# Tuning a minibinder against a DMP19 domain, one side chain at a time

The target, a DNA mimic protein DMP19 C-terminal domain-containing protein from Hyphomicrobiaceae (possibly just one domain of it): MDLSRSDDLILDAAWRMSLNKLARDAKGRFSESRLAEEVSDAANTNEPYSTVLIVLSAQGIIDNGGLCAFLESDWPHSPPYDLFTVRCRKIGATASAQAITSAIDWLGLEEPHLEQAKRDALLDDFRDDETGTHLLHKLGASIYDDDVWQKLVDFIKDNSDYFDQQI

The starting 80-residue minibinder: MTVEEILREMVKDVQRALDAGSVSLYKIPHKYSKILVAKGVPKEVAIGVVRAVVPAALGRDGDAIEEAIREALEIVRENQ

Structure prediction before any mutation:
Amino acid sequence: MDLSRSDDLILDAAWRMSLNKLARDAKGRFSESRLAEEVSDAANTNEPYSTVLIVLSAQGIIDNGGLCAFLESDWPHSPPYDLFTVRCRKIGATASAQAITSAIDWLGLEEPHLEQAKRDALLDDFRDDETGTHLLHKLGASIYDDDVWQKLVDFIKDNSDYFDQQI
Amino acid sequence: MTVEEILREMVKDVQRALDAGSVSLYKIPHKYSKILVAKGVPKEVAIGVVRAVVPAALGRDGDAIEEAIREALEIVRENQ
């Protein structure tokens, strides 16, 4: 028995309704590029839908490919990274917001959101590191410990008037 | 449940979420990482093996899935 099934239905309903606010067709493949596209569009929709779209997309990328996948992702219109950290804080995921901030600071770039090629080149230091001690591993563990998925589910429940919560 | 049984259940969940078009697909790596940690698998190992197995499950290639599970079990055994 999967005890988290009702939370999965809550996530699906909230996601689908948030996408409907963008009039977006939800077809397509589950990939990091797909999630990045949805994040760019989500910045243009109202709360609490914007927060659901952006946090779910960012956490999906991070869980599937780590902070490496997150930092190498390139979003249309190249939004600043506070798009993610503000919304993480809004759901109470403050350790995750701090970890993302620290990862961005590690890049050492003046406008990191505009510098995809430089981000990707810098990430070779992480990809080539065989010690397992790279800062991005520690920061990723901090995000894992912050339990962002549960905080997102709780945020959706706290905003239930905006969502159809069919179980 | 053994570690192997947990990983095989994860593969089934990935394939079910993919067939349903469910965004819970993105939550599956975290869900199973936590289950593995509760079984005594070190956190970084649990995160790593889940990330290695999930792409194989998405591709629905039985040989790739079996190879990914075998490699994951070896890694867990070496680090538990």

The site on the target mixes acidic residues (D8, D12, D63, D145, D147) with nonpolar and aromatic ones (L11, W15, F30, L56, Y144, W149). The binder lays helix 2 across this surface, while helix 3 reaches target Y144 and the stretch from I62 to N64.

All structures and binding effects here are computed, with none measured in the lab. Each variant is compared with the parent sequence, meaning the best design so far.

## 1. What does K43→Q do?

Prediction: Binding is about the same. In helix 3, binder K43 rests against target Y144 and forms a salt bridge with D145. Glutamine keeps the ring contact but gives up the charge pair, which suggests that this bridge adds little. The parent sequence keeps K43.

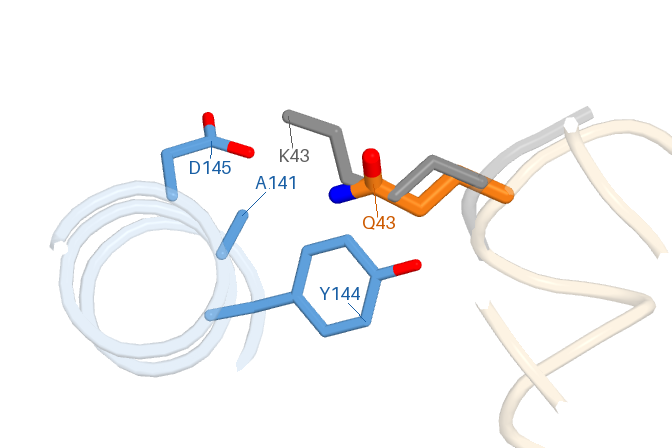
K43→Q beside target Y144 and D145, with the old side chain in gray, the new one in orange and target residues in blue. These views use one predicted model apiece and draw its polar contacts as dashes; some don't hold up in repeat predictions, and the text doesn't count them.

## 2. How does H30→Y fare?

Prediction: This variant is expected to be a stronger binder. Like histidine, tyrosine at this helix 2 position touches target Y144 and W149 and hydrogen-bonds to D147.

The differences lie nearby. Binder S33 gains a hydrogen bond to target Y144, and the backbone of binder Y26 gains one to N64, while binder P29 leaves D63 and binder K34 loses its salt bridge to D147. The larger ring may seat the helix better. Y30 joins the parent sequence.

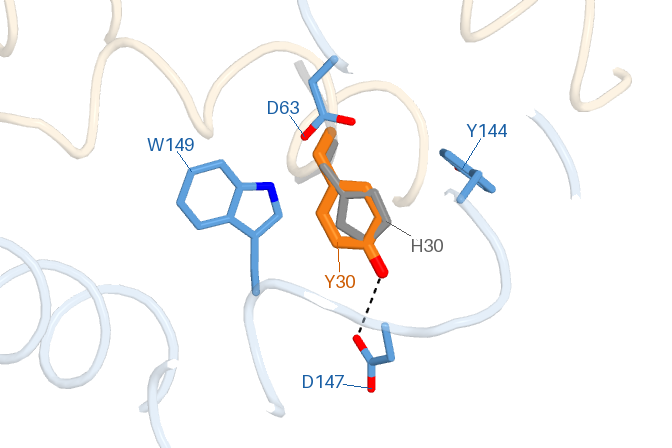
H30→Y among target D63, Y144, D147 and W149.

## 3. What happens with Y26→M?

Prediction: Computed affinity is essentially unchanged. Binder Y26, in helix 2, lies against target F30 and L35 and hydrogen-bonds to the S31 backbone. Methionine meets target F30, E32, G60 and W149 and preserves the backbone bond to N64. Binder L18, D19 and G21 also gain backbone hydrogen bonds to target R29 or F30. The gains and losses seem to balance, and Y26 stays.

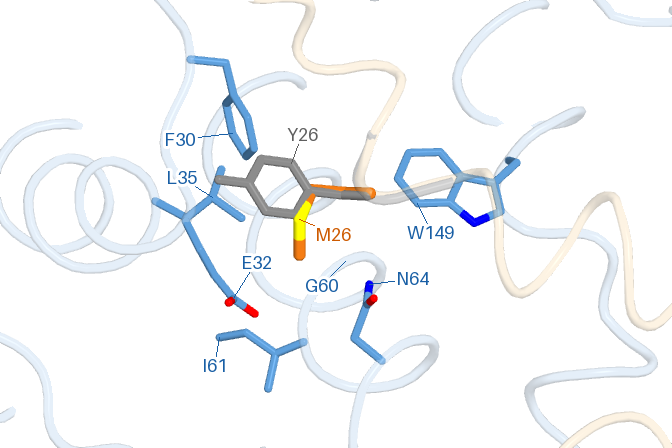
Y26→M with target F30, E32, L35, G60, N64 and W149.

## 4. Does K34→Q change binding?

Prediction: The substitution is computed to be roughly neutral. Binder K34, in helix 2, contacts target Y144 and hydrogen-bonds to it through its backbone. Glutamine only grazes that residue, so these interactions appear dispensable. The parent sequence is unchanged.

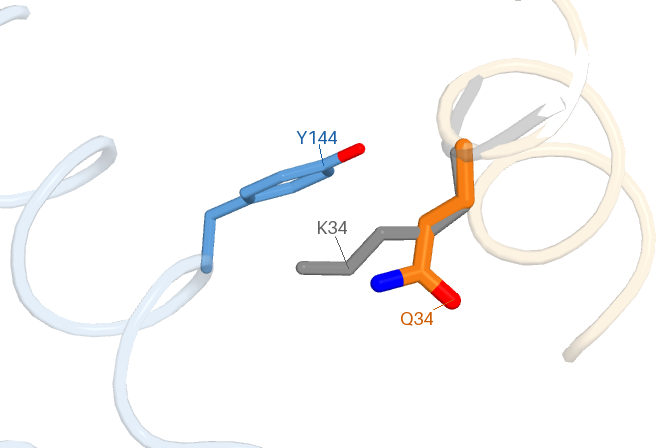
K34→Q next to target Y144.

## 5. What does Y26→S do?

Prediction: The variant is predicted to bind worse. Serine touches target F30 and W149, but the L35 contact and the hydrogen bonds to S31 and N64 are gone, and binder S33 lets go of target Y144. The extra backbone bonds seen with methionine return without making up the difference. Position 26 probably needs more nonpolar bulk, and tyrosine remains.

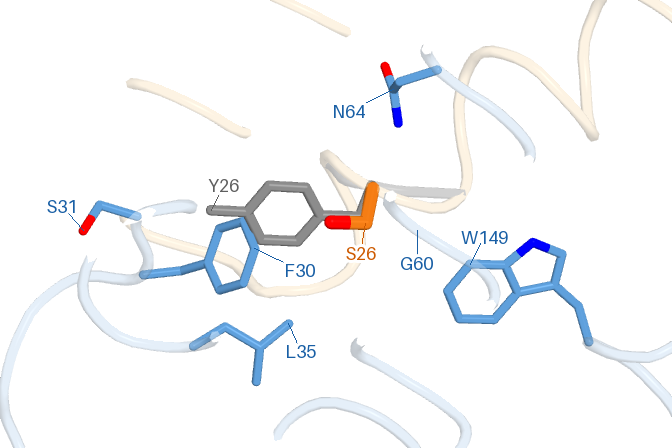
Y26→S near target F30, S31, L35, N64 and W149.

## 6. How does K27→Y fare?

Prediction: Predicted affinity is lower. Binder K27, in helix 2, pairs with target D8 and leans on W149. Tyrosine spreads over target D7, D8, L11 and W149 but cannot form the salt bridge. Hydrogen bonds from binder Y26 to target N64 and binder R51 to I62 also disappear. Broader packing seems a poor trade for positive charge on this acidic patch, so K27 stays.

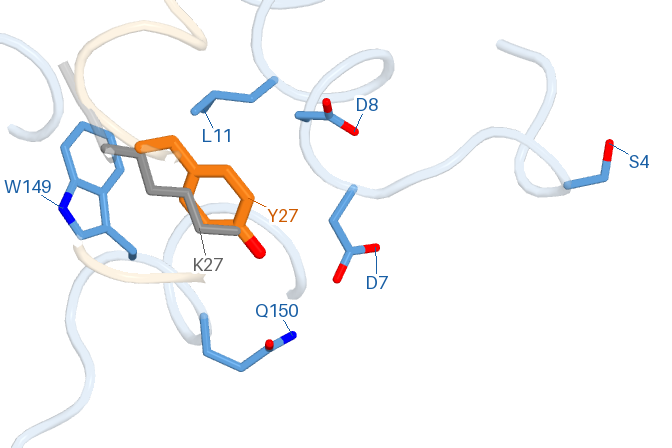
K27→Y with target D7, D8, L11 and W149.

## 7. What follows from G21→V?

Prediction: This is expected to be a much weaker binder. Binder G21 sits in the loop before helix 2, just brushing target R16 and F30. With valine, the binder cannot be placed reliably on the target, so contacts offer no explanation. A side chain that branches next to the backbone might strain the loop, but that is conjecture. Glycine is kept.

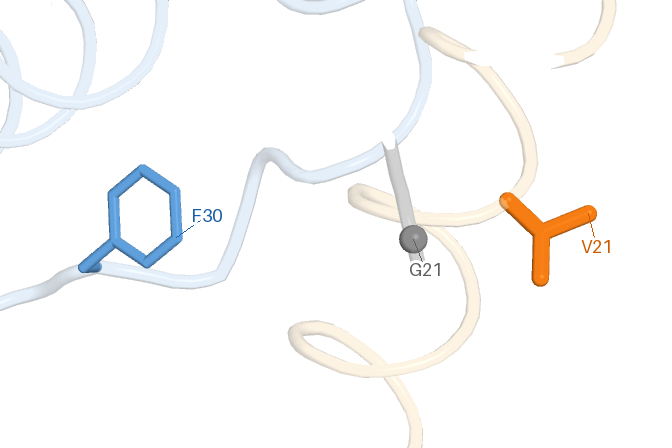
G21→V beside target F30.

## 8. Does R51→K change binding?

Prediction: The substitution is computed to be unfavorable. From helix 3, binder R51 hydrogen-bonds to the backbone of target I62 and D63 and lies against N64. Lysine hardly reaches D63 and N64, and new salt bridges from binder K31 and K34 do not compensate. Since the charge is the same, arginine's longer reach and forked hydrogen-bond donor are the likely assets. R51 stays.

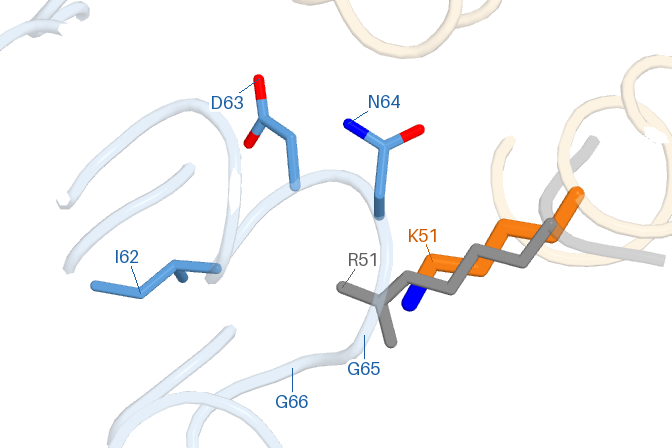
R51→K alongside target residues I62 through G66.

## 9. What happens with S33→N?

Prediction: Predicted affinity is far lower. Binder S33, in helix 2, nestles against target Y144 and hydrogen-bonds to it. Asparagine still touches the ring but loses that bond, and binder Y30 and K34 both come away from Y144. The larger side chain may crowd a close fit and displace its neighbors. Serine is retained.

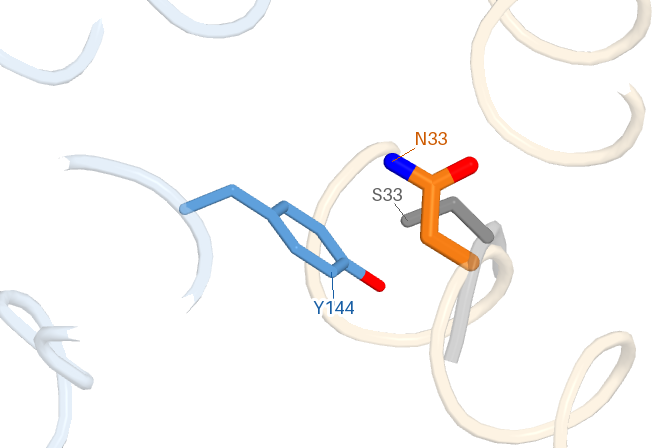
S33→N next to target Y144.

## 10. What does G21→W do?

Prediction: The variant is predicted to bind about as well as the parent sequence. Where glycine made only glancing contact, tryptophan lies along target A26, K27, G28 and F30, and its backbone hydrogen-bonds to target R16. The added surface brings no clear benefit, so G21 stays. Size alone is therefore unlikely to explain the valine result, and shape is the better guess.

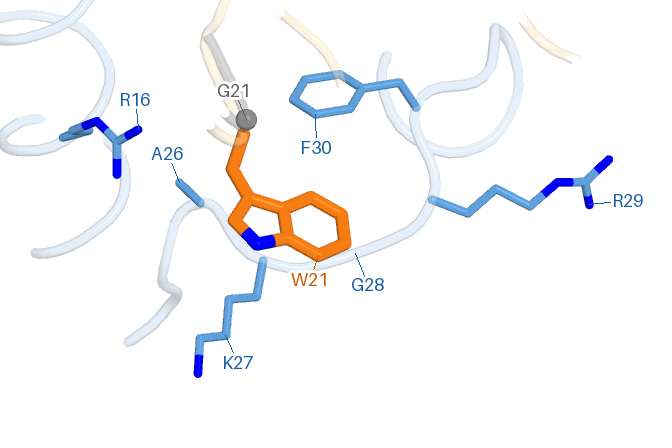
G21→W with target R16 and residues A26 through F30.

## 11. How does S24→M fare?

Prediction: Predicted affinity is higher. Near the start of helix 2, binder S24 touches only target D8. Methionine extends across D8, L11 and D12, taking over the L11 contact from binder V23, while binder Y30 gains contact with target D63. A long, flexible, nonpolar side chain plausibly covers the leucine and the carbon atoms of the flanking aspartates better. M24 is carried forward along with Y30.

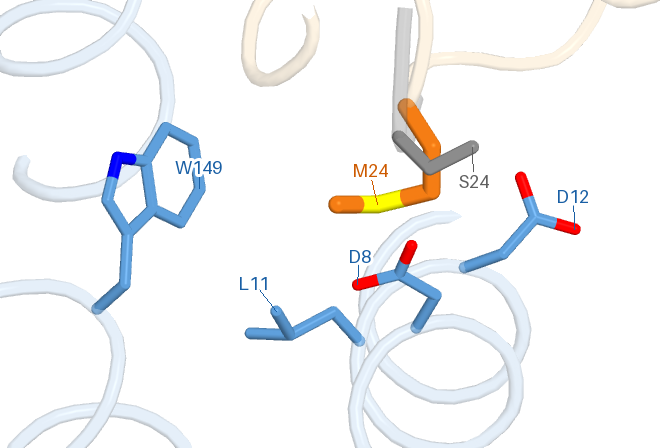
S24→M among target D8, L11, D12 and W149.

## 12. What follows from Y26→N?

Prediction: The variant is predicted to bind much worse. In the updated parent sequence, binder Y26's only steady interaction is its backbone hydrogen bond to target N64. Asparagine loses it, instead touching target F30, G60 and W149 and bonding to the L56 backbone. Binder M24 also slips off target D12.

Burying a polar amide here may be costly, and asparagine shares the loss of the N64 bond with serine. Y26 remains.

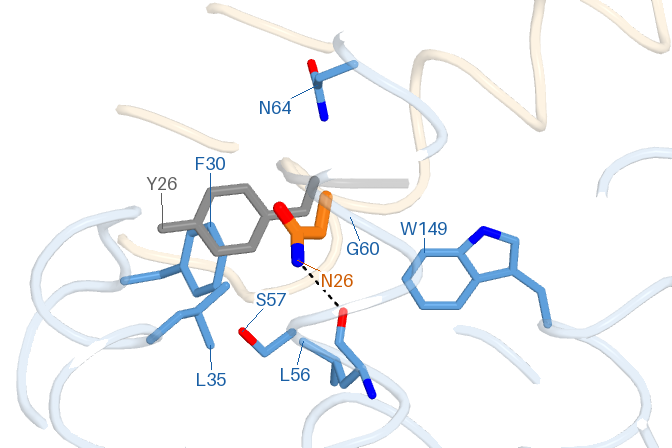
Y26→N near target F30, L56, G60, N64 and W149.

## 13. Does Y30→H change binding?

Prediction: Restoring histidine is computed to be strongly unfavorable. Binder Y30 now contacts target D63, Y144 and W149, whereas histidine reaches only the aromatic pair. Binder Y26 and P29 lose their hold on target N64, and binder M24 leaves D12. This agrees with variant 2 and suggests that tyrosine helps position the whole helix. Y30 is kept.

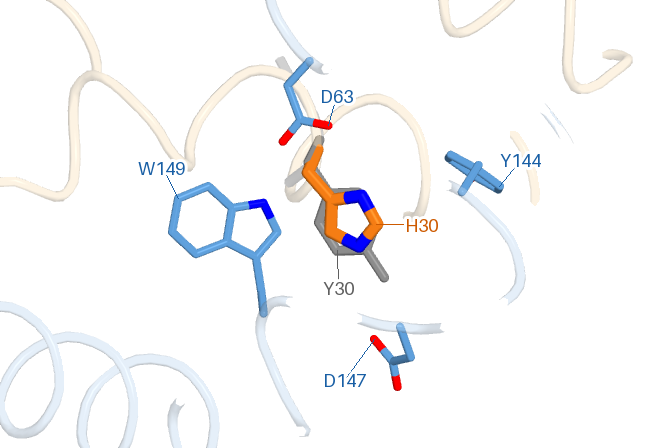
Y30→H among target D63, Y144, D147 and W149.

## 14. What happens with L25→S?

Prediction: This variant is expected to be a weaker binder. Neither leucine nor serine holds a stable target contact from this helix 2 position, but the backbone of binder V23 loses its hydrogen bond to target D12. The effect is probably indirect: leucine favors helices more than serine does and may steady this end of the helix. L25 stays.

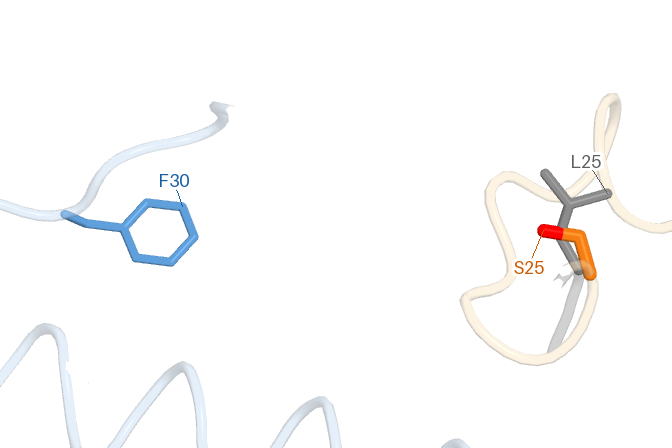
L25→S beside target F30.

## 15. What does K27→M do?

Prediction: Predicted affinity is much lower. Methionine keeps the contact with target W149 and adds L3, but the salt bridge to D8 vanishes, and binder M24 loses target D12. Methionine resembles lysine in shape, so this result, together with the tyrosine variant, points to charge as the important feature. K27 is retained.

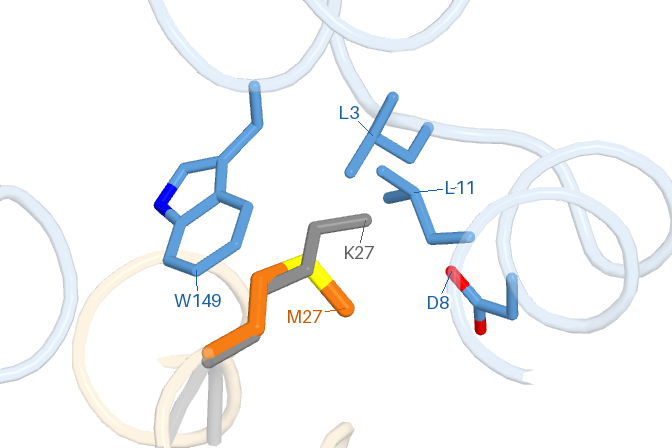
K27→M with target L3, D8, L11 and W149.

## 16. How does Y26→F fare?

Prediction: Computed binding is about level with the parent sequence. Phenylalanine preserves the backbone hydrogen bond to target N64 and adds contact with G60. The tyrosine hydroxyl appears unnecessary, as methionine also suggested. With no clear gain, Y26 stays.

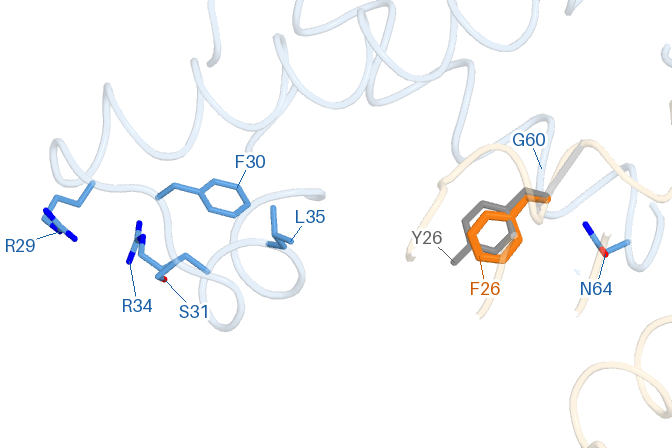
Y26→F near target F30, L35, G60 and N64.

## What does this target want from a binder?

The best design carries H30→Y + S24→M. It is predicted to bind far better than the starting design, and its interface is modelled with confidence.

Its sequence: MTVEEILREMVKDVQRALDAGSVMLYKIPYKYSKILVAKGVPKEVAIGVVRAVVPAALGRDGDAIEEAIREALEIVRENQ

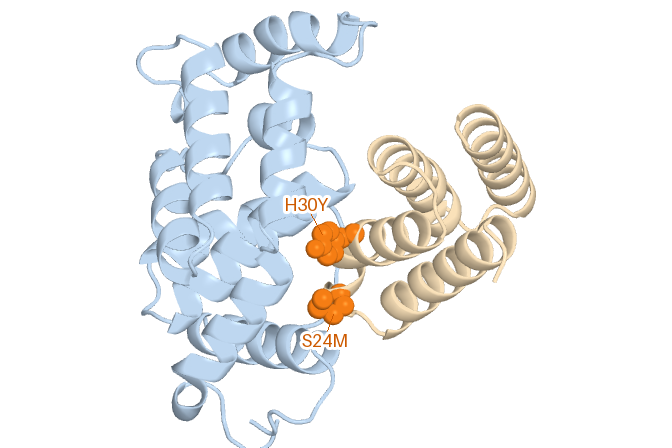
The final complex, with the target in pale blue, the binder in pale orange and the side chains from H30→Y + S24→M as orange spheres.

The predictions favor a helix held at both ends of the site. At one end, binder V23 covers target W15 and L56, and a long nonpolar side chain at binder position 24 spans target D8, L11 and D12. Binder S22 and the V23 backbone hydrogen-bond to target D12, while a positive charge at binder position 27 pairs with D8.

At the other end, they favor tyrosine over histidine at binder position 30, against target D63, Y144 and W149, and a small hydrogen-bonding serine at position 33, beside Y144. From helix 3, arginine at position 51 reaches the backbone of target I62 and D63 better than lysine does.

Binder position 26 accepts tyrosine, phenylalanine or methionine, all bulky, largely nonpolar residues that keep the backbone bond to target N64. Leucine is preferred to serine at position 25 even without steady contact, while positions 34 and 43 tolerate glutamine.

The predictions argue against small polar residues at binder position 26, loss of charge at 27, asparagine at 33 and valine at 21. Extra contact alone is a poor guide: tryptophan at 21 and tyrosine at 27 both touch more of the target, yet neither raises predicted affinity.